The surface of fibroblast growth factor covered by this binder stretched across several strands and loops. It held a leucine-rich patch, a second nonpolar patch of aromatic, leucine and methionine side chains, exposed backbone available for hydrogen bonding, and a scattering of arginines and lysines.

The target sequence was: RAAGAPRIAAAGGAAAAASFPPGPFKDPKRLYCKNGGFFLRINPRRRRGRLKLLLQAEERGVVSIKGVCANRFLAMNEDGRLLALKYVTDECFFFERLESNNYNTYRSRKYRDWYIALKRTGQYKLGPKTGRGQKAILFLPMSAKS

The starting design, a 68-residue minibinder, was: MSEEEEEDYEIYSKTRASELEELLEFIEKNNSIPVSGEVNEEKDTATVRYRDLDTGKIYEREVKLDEE

In silico complex, binder last:
């Protein structure tokens, strides 16, 4: 603790520099990938999963992505593979950026050159094969009503 | 790699939204940009609002998601 600081003014602290209050995203989303026309899914291997995702702000411009049915967080590991984890880790955070065409990109905060991406087959693209300028990294968030 | 061995989950989609893809390609080809999208899960449809960048007009189109 810095201790003597009378006003952390919280908003200025390094740890709080990007914090919004975590807002619940009221409506779940589906993320439509521009490449191939697939929605991003987090599925149990033996069951059809629902497509709804919860994007929750961790800090300004940074989100985690959780499958509603799977109740698992999307993560990217050091090999650029996408995984679904029961608990959030530092591999579960992505910079969310609105691009000029109103699609979003989701770039790994830990592995900063790599994006969430889908191939035209609906399979995910390994992080090392992703990059700016690709359709594969472009997602349109769509509100999902019940 | 993670601290816990997770159950087998796939980050993979097998269901293609072909009519939505066609609509979004039409929007792009017609110098337009999507401004919002909604899925109606009861009707199994998607509705996209888009802006024509030449005129500024807003249009709305609904398509089926068939495979959902």
């Amino acid at each position: 603790r810095a201790a003597g600081a009378p006003r952390i003014a919280a908003a200025g602290g390094a740890a709080a520099a990007a914090s919004f209050p975590p807002g619940p995203f009221k409506d779940p989303k589906r993320l439509y990938c521009k490449n191939g026309g697939f929605f991003l899914r987090i599925n149990p291997r033996r069951r059809r999963g629902r497509l709804k995702l919860l994007l929750q702000a961790e800090e300004r411009g940074v989100v985690s992505i959780k499958g509603v049915c799977a109740n698992r967080f999307l993560a990217m590991n050091e090999d650029g593979r996408l995984l679904a984890l029961k608990y959030v880790t530092d591999e579960c955070f992505f910079f969310e950026r609105l691009e000029s065409n109103n699609y979003n990109t989701y770039r790994s905060r830990k592995y900063r050159d790599w994006y969430i991406a889908l191939k035209r087959t609906g399979q995910y693209k390994l992080g090392p094969k992703t990059g700016r300028g690709q359709k594969a990294i472009l997602f349109l968030p769509m509100s999902a009503k019940s | 790699m993670s601290e816990e061995e997770e159950e087998d989950y796939e980050i993979y989609s097998k269901t293609r939204a072909s009519e939505l893809e066609e609509l979004l390609e039409f929007i792009e080809k017609n110098n337009s940009i999507p401004v919002s999208g909604e899925v109606n899960e009861e009707k199994d449809t998607a509705t996209v609002r888009y802006r024509d960048l030449d005129t500024g007009k807003i249009y709305e189109r609904e398509v089926k998601l068939d495979e959902e």

Every structure and every effect on binding described here was computed, not measured.

At the outset, the binder's first strand placed Ile11 on the leucine patch, made of target Leu74, Leu82 and Leu83. Its second helix laid Leu20 and Leu24 across the aromatic patch, made of target Tyr32, Phe39, Leu140 and Met142, and its second strand paired with the backbone around target Ser143. In each trial a script edited the incumbent, the best binder so far.

Trial 1, p.Ile11Val + p.Ser13Glu + p.Pro34Asp, was expected to reduce affinity greatly. Binder Val11 left the leucine patch, Glu13 lost a backbone hydrogen bond to target Gly122, and Asp34 gave up proline's contact with target Leu140. Uncovering nonpolar surface at both patches was a plausible cause.

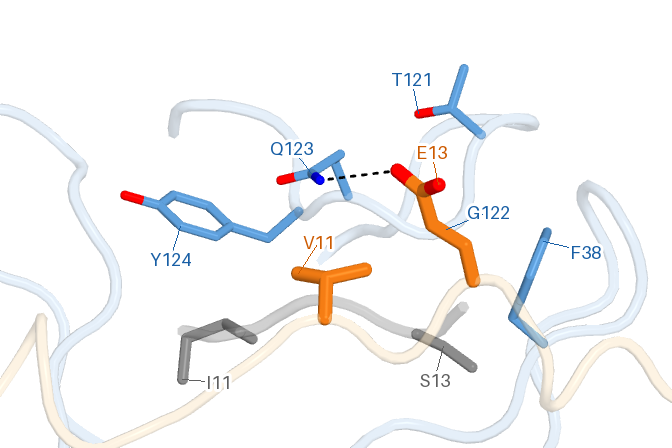
Edits p.Ile11Val + p.Ser13Glu near target Phe38, Thr121 and Tyr124, with the old binder laid onto the new pose, old side chains gray, new ones orange and target residues blue. Only one of the repeated predictions is pictured each time, with dashes for its possible hydrogen bonds; only those that persist from model to model count as bonds in the text.

Trial 2, p.Ile11Arg + p.Leu20Gln + p.Glu38Asp, was predicted to destabilize the complex severely. The binder could not be placed reliably, so its new contacts were unknown. Charged or polar side chains had replaced a hydrophobic anchor at each patch, and burying such groups is generally costly.

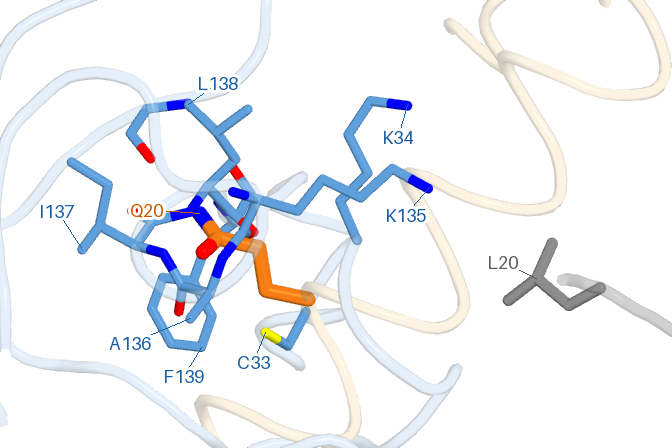
Edit p.Leu20Gln, with the variant laid onto the earlier pose, shown with target Cys33, Lys34, Leu138 and Phe139.

In trial 3, p.Ile11Val + p.Glu21Gln + p.Val39Gln was predicted to be harmful. The binder's shorter Val11 no longer reached target Leu83. In its second strand, Gln39 gained a hydrogen bond to target Arg30 but lost the backbone bond to target Lys145. Thinner packing or weaker strand pairing may have been responsible.

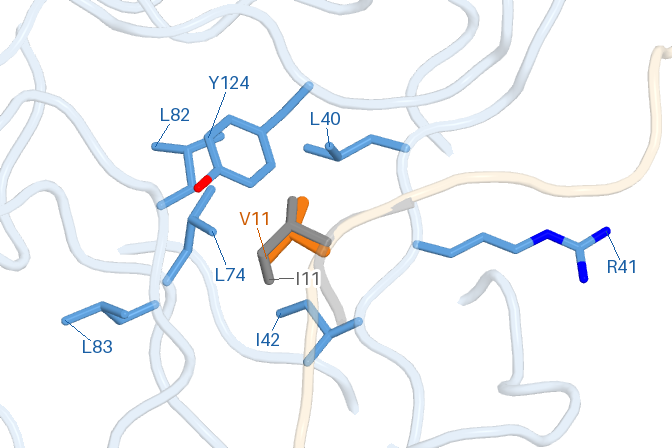
Edit p.Ile11Val beside target Leu74, Leu82 and Leu83.

Trial 4 brought p.Glu10Ile + p.Glu21Met + p.Ile58Val, which was expected to enhance affinity. In the binder's second helix, Met21 lay against target Gly36 as well as Gly37, and binder Arg16 settled against the same pair. Glycines leave backbone exposed, which may suit a flexible nonpolar side chain better than a carboxylate. Binder Ile10 kept the glutamate's contacts with target Asn43 and Arg45, while binder Val58 made no lasting contact. No single edit could be credited, and all three were carried forward.

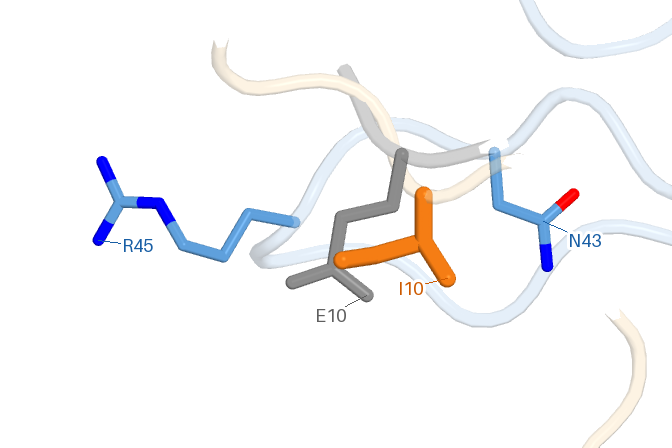
Edit p.Glu10Ile beside target Asn43 and Arg45.

Trial 5, p.Tyr9Met + p.Ile11Asn + p.Tyr12Gly, was predicted to stabilize the complex. The binder's first strand rearranged. Its Asn11 left the leucine patch and hydrogen-bonded to target Arg41 through both backbone and side chain, while its Gly12 made backbone bonds to target Arg41 and Gly122. Binder Met9 took over from Ile10 the backbone bond to target Asn43.

The leucine patch was now covered by binder Ile10, which also reached target Ile42, Ala84 and Tyr124, and binder Glu6 gained a salt bridge to target Arg72. The strand had apparently shifted by one residue, keeping a hydrophobic anchor while adding polar bonds. This design became the incumbent.

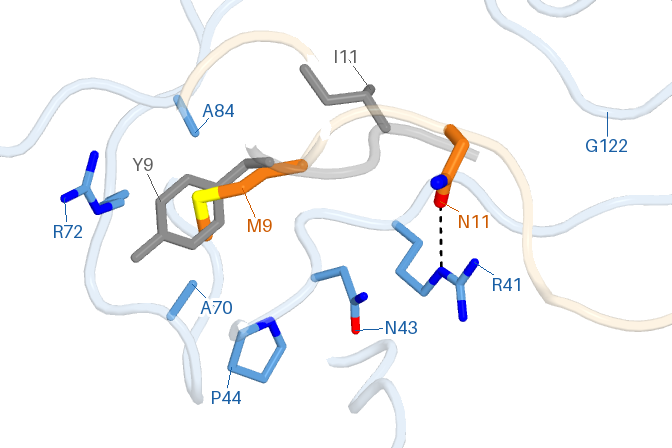
Edits p.Tyr9Met + p.Ile11Asn among target Arg41, Asn43, Pro44 and Arg72.

Trial 6, p.Met9Pro + p.Thr15Ser + p.Arg16Pro, was predicted to be harmless but no improvement. Binder Pro9 lost methionine's side-chain contacts, Pro16 lost a hydrogen bond to target Gly36, and binder Glu6 let go of target Arg72. Either these contacts mattered little, or a new one between binder Ala17 and target Phe39 compensated. The incumbent stayed.

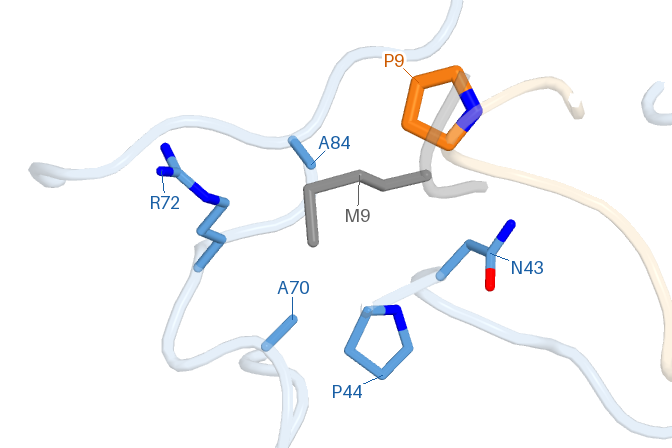
Edit p.Met9Pro beside target Asn43, Pro44 and Arg72.

With p.Met21Tyr + p.Glu38Val + p.Ala46Leu, trial 7 was expected to reduce affinity sharply. Binder Tyr21 still covered the two target glycines, and Val38 lost only fleeting contacts. Leu46, in the binder's third strand, reached target Met142 as binder Val39 lost it, and binder Arg16 lost its bond to target Gly36. Crowding was possible, but the contacts did not explain so large a drop.

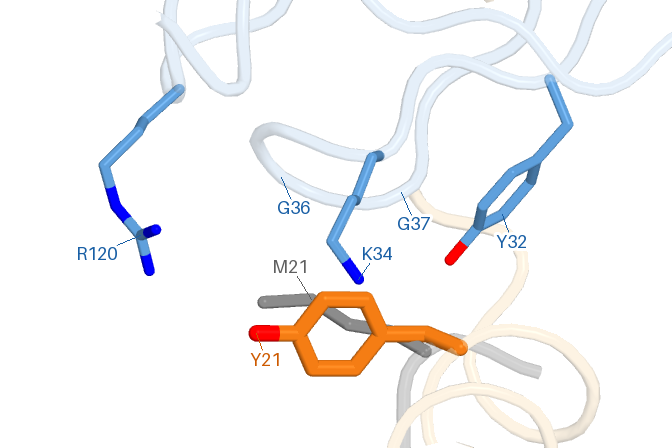
Edit p.Met21Tyr beside target Tyr32, Gly36 and Gly37.

Trial 8, p.Ile10Met + p.Leu20Phe + p.Ser36Val, was predicted to destabilize the complex. Binder Met10 moved toward target Arg81 and Leu126, abandoning Ile42, Leu74, Leu83 and Ala84. Binder Phe20 kept leucine's partners, and Val36 stayed out of contact. A branched side chain at position 10 may have fitted the leucine patch better than a long, flexible one.

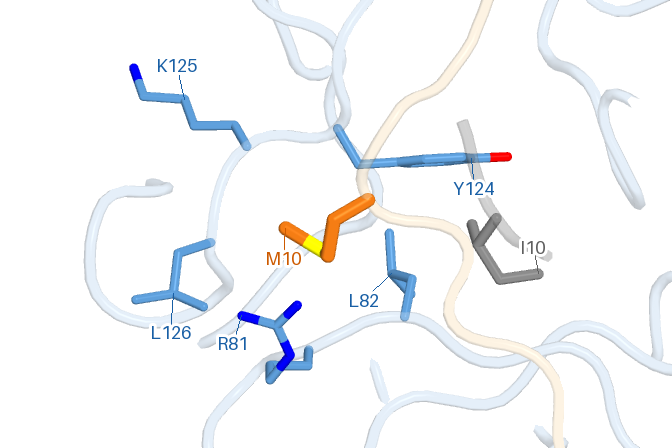
Edit p.Ile10Met near target Arg81, Leu82 and Tyr124, with the old binder laid onto the new pose.

In trial 9, p.Asn11Val + p.Leu24Lys + p.Glu38Asp was predicted to be very harmful. Binder Val11 kept the backbone bond to target Arg41 but could not supply the side-chain one. Binder Lys24 only grazed target Tyr32 and lost Leu140, while binder Asp38 remained marginal. The missing bond and a charge on the aromatic patch were both likely contributors.

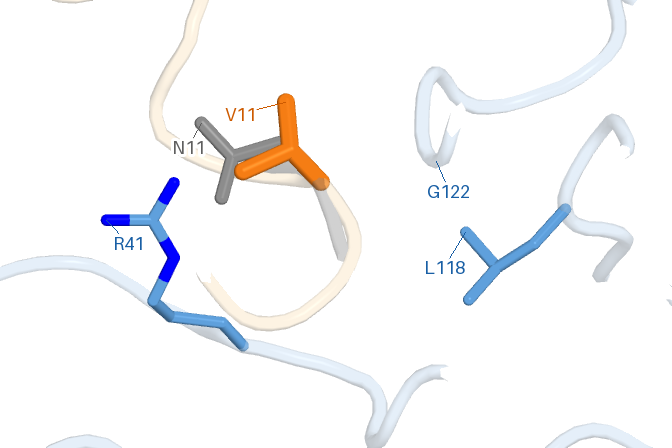
Edit p.Asn11Val beside target Arg41, Leu118 and Gly122.

Trial 10, p.Glu6Lys + p.Glu7Ile + p.Arg16Asn, was expected to leave affinity about unchanged. The binder's first helix lost salt bridges to target Arg72 and Arg81, although its Ile7 found target Leu83. Binder Asn16 preserved the hydrogen bond to target Gly36. Salt bridges exposed to water often add little, which could explain the tolerance. The edits were not kept.

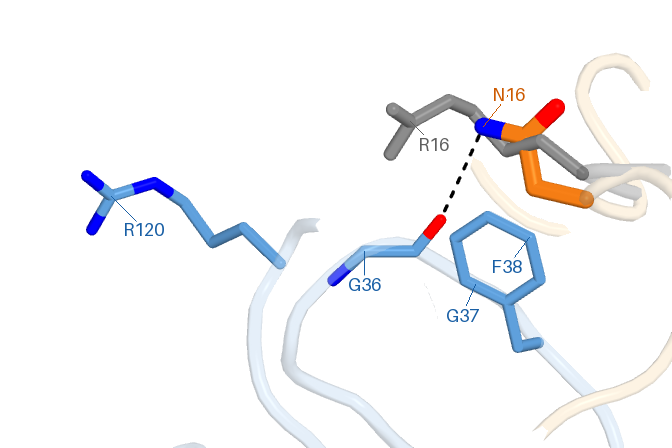
Edit p.Arg16Asn beside target Gly36, Gly37 and Phe38.

For trial 11, p.Ile10Val + p.Arg16Lys + p.Ala17Pro was predicted to be harmless, without displacing the incumbent. Binder Val10 lost target Ile42 and Tyr124 but held all three leucines, consistent with a branched residue suiting that patch. In the binder's loop, Lys16 and Pro17 gave up hydrogen bonds to the target glycines, while the proline met target Phe39.

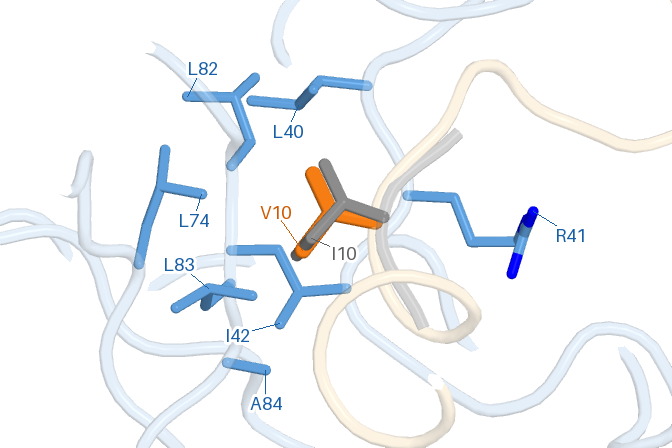
Edit p.Ile10Val against target Leu74, Leu82, Leu83 and Ala84.

Trial 12, p.Glu5Gly + p.Ser13Arg + p.Lys14Arg, was predicted neither to stabilize nor to destabilize the complex. Binder Gly5 lost a salt bridge to target Arg45. Binder Arg13 traded serine's contacts with target Phe39 and Leu51 for a backbone bond to target Arg41, but binder Thr15 picked up both former partners, perhaps compensating. The incumbent remained.

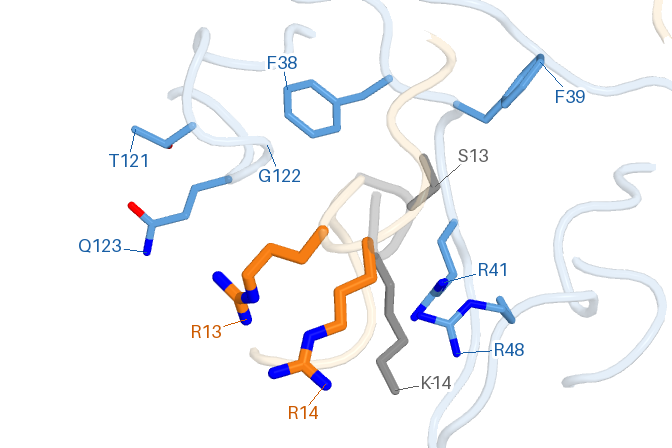
Edits p.Ser13Arg + p.Lys14Arg near target Phe38, Phe39 and Arg41.

Trial 13 combined p.Glu3Ile + p.Ala46Ile + p.Leu65Asp and was expected to leave affinity much as it was. Binder Ile3 reached target Leu83. Binder Asp65 exchanged contact with target Phe39 for a salt bridge to target Arg30, while binder Ile46 moved onto that phenylalanine. The exchanges seemed to balance, and none was carried forward.

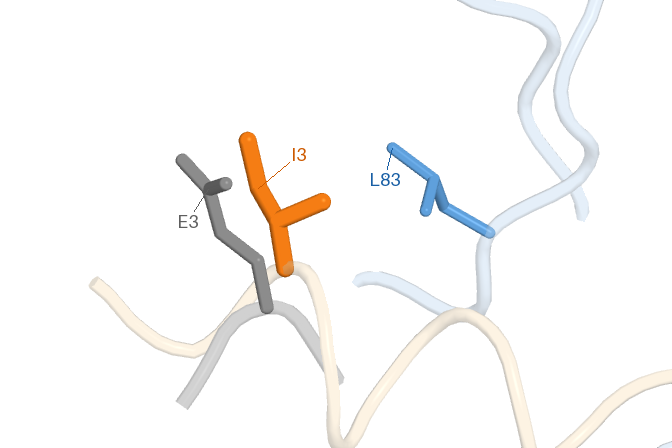
Edit p.Glu3Ile beside target Leu83.

Trial 14, p.Leu20His + p.Met21Thr + p.Leu65Tyr, was expected to reduce affinity. Binder His20 hydrogen-bonded to target Tyr32 but lost Phe39 and Met142, and the binder's shorter Thr21 largely withdrew from the glycines. Binder Tyr65 added target Leu51, apparently too little to repay the second helix's lost nonpolar contacts.

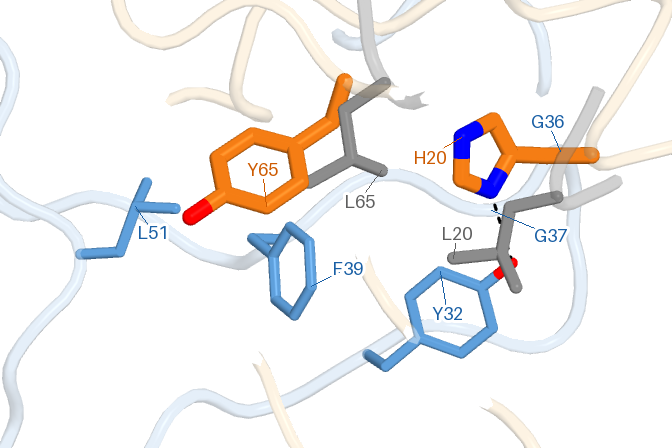
Edits p.Leu20His + p.Leu65Tyr near target Tyr32, Phe39 and Leu51, with the old binder laid onto the new pose.

In trial 15, p.Glu6Met + p.Ser13Met + p.Glu28Tyr was predicted to destabilize the complex strongly. Binder Met6 lost the salt bridge to target Arg72, Met13 lost serine's side-chain bond to target Phe39, and Tyr28 lost the salt bridge to target Lys34. The first two losses had been tolerated earlier, which cast suspicion on position 28, although no variant isolated it.

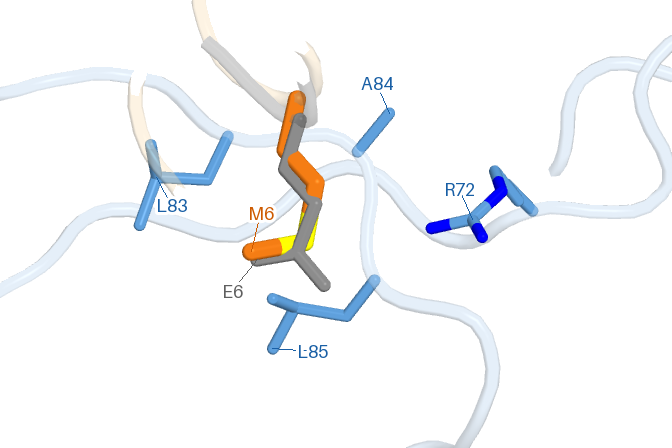
Edit p.Glu6Met beside target Arg72, Leu83, Ala84 and Leu85.

Trial 16, p.Met9Phe + p.Leu20Ile + p.Leu24Tyr, was predicted to be harmful. Binder Phe9 and Tyr24 kept their predecessors' partners, while Ile20 no longer reached target Met142. The aromatic patch may have preferred leucine's shape, but such small contact changes offered only a partial explanation.

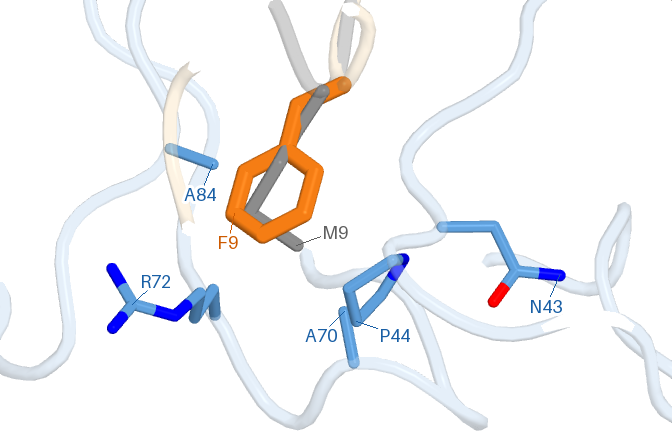
Edit p.Met9Phe beside target Asn43, Pro44 and Arg72.

With p.Glu6Ile + p.Glu41Pro + p.Glu67Gly, trial 17 was predicted to be neutral. Binder Ile6 rested against target Leu83 and Ala84 without the bridge to Arg72, and the two loop edits removed the salt bridges to target Arg30. These charge pairs appeared dispensable, and the incumbent stood.

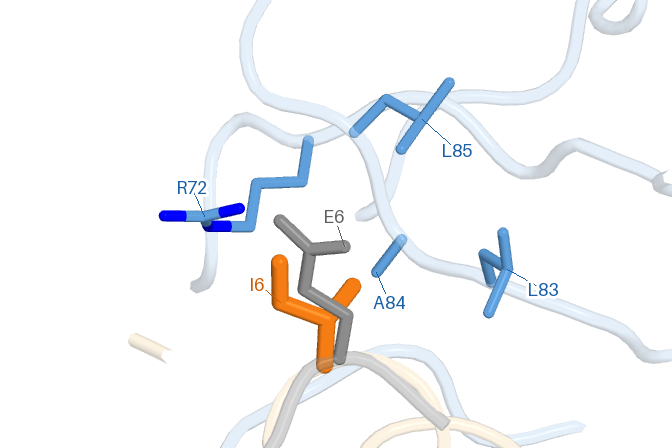
Edit p.Glu6Ile beside target Arg72, Leu83 and Ala84.

Trial 18, p.Asn11Ile + p.Gly12Ala + p.Met21Glu, was expected to reduce affinity. Binder Ile11 returned to target Leu74 and Leu82, but the hydrogen bonds from positions 11 and 12 to target Arg41 and Gly122 disappeared. Binder Glu21 also lost target Gly36. With binder Ile10 already on the leucine patch, another isoleucine probably could not make up for those bonds.

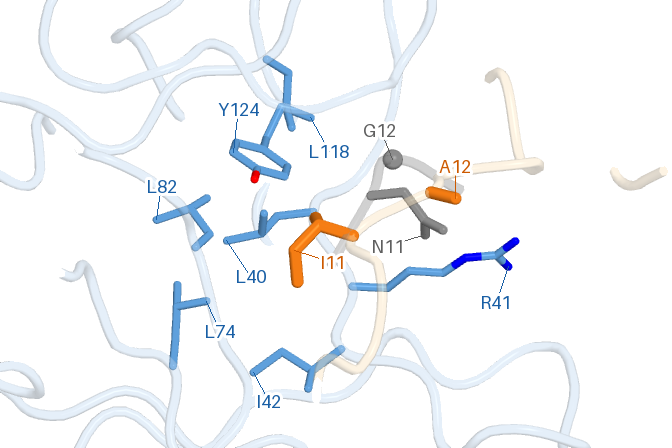
Edits p.Asn11Ile + p.Gly12Ala near target Arg41, Leu74 and Leu82.

The best design overall was therefore the one from trial 5, carrying p.Tyr9Met + p.Glu10Ile + p.Ile11Asn + p.Tyr12Gly + p.Glu21Met + p.Ile58Val. It was predicted to bind better than the start, with a confidently modelled interface.

Its sequence was: MSEEEEEDMINGSKTRASELMELLEFIEKNNSIPVSGEVNEEKDTATVRYRDLDTGKVYEREVKLDEE

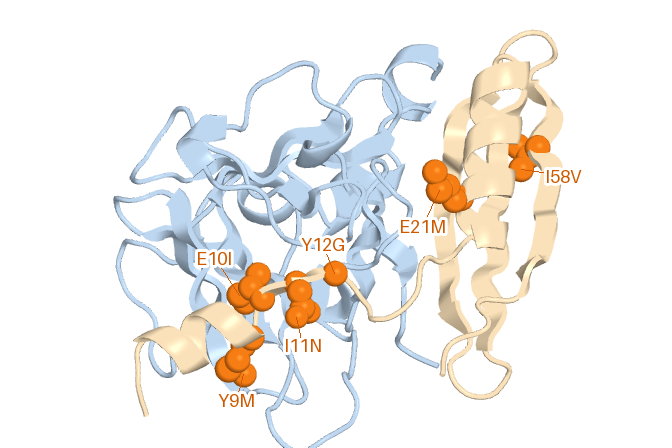
The whole final complex, with the target pale blue, the binder pale orange and side chains that differ from the start as orange spheres.

What, then, did this target want from a binder? Edits always came in groups, so each preference was an inference. The predictions favored a branched nonpolar residue, isoleucine or valine, at binder position 10 on the leucine patch, followed by Asn11 and Gly12 hydrogen-bonding to target Arg41 and Gly122. On the binder's second helix they favored leucines at 20 and 24 over the aromatic patch, methionine at 21 against target Gly36 and Gly37, and, more tentatively, glutamate at 28 facing target Lys34. Keeping Pro34 and Val39 in the binder's second strand also seemed preferable.

The predictions tolerated several changes in the binder's loop at positions 14 to 17, and the loss of salt bridges from its glutamates at 5, 6, 7, 41 and 67. They disfavored designs that left the leucine patch uncovered, put polar, charged or aromatic residues at binder positions 20 or 24, or traded the first strand's hydrogen bonds for more hydrophobic side chains.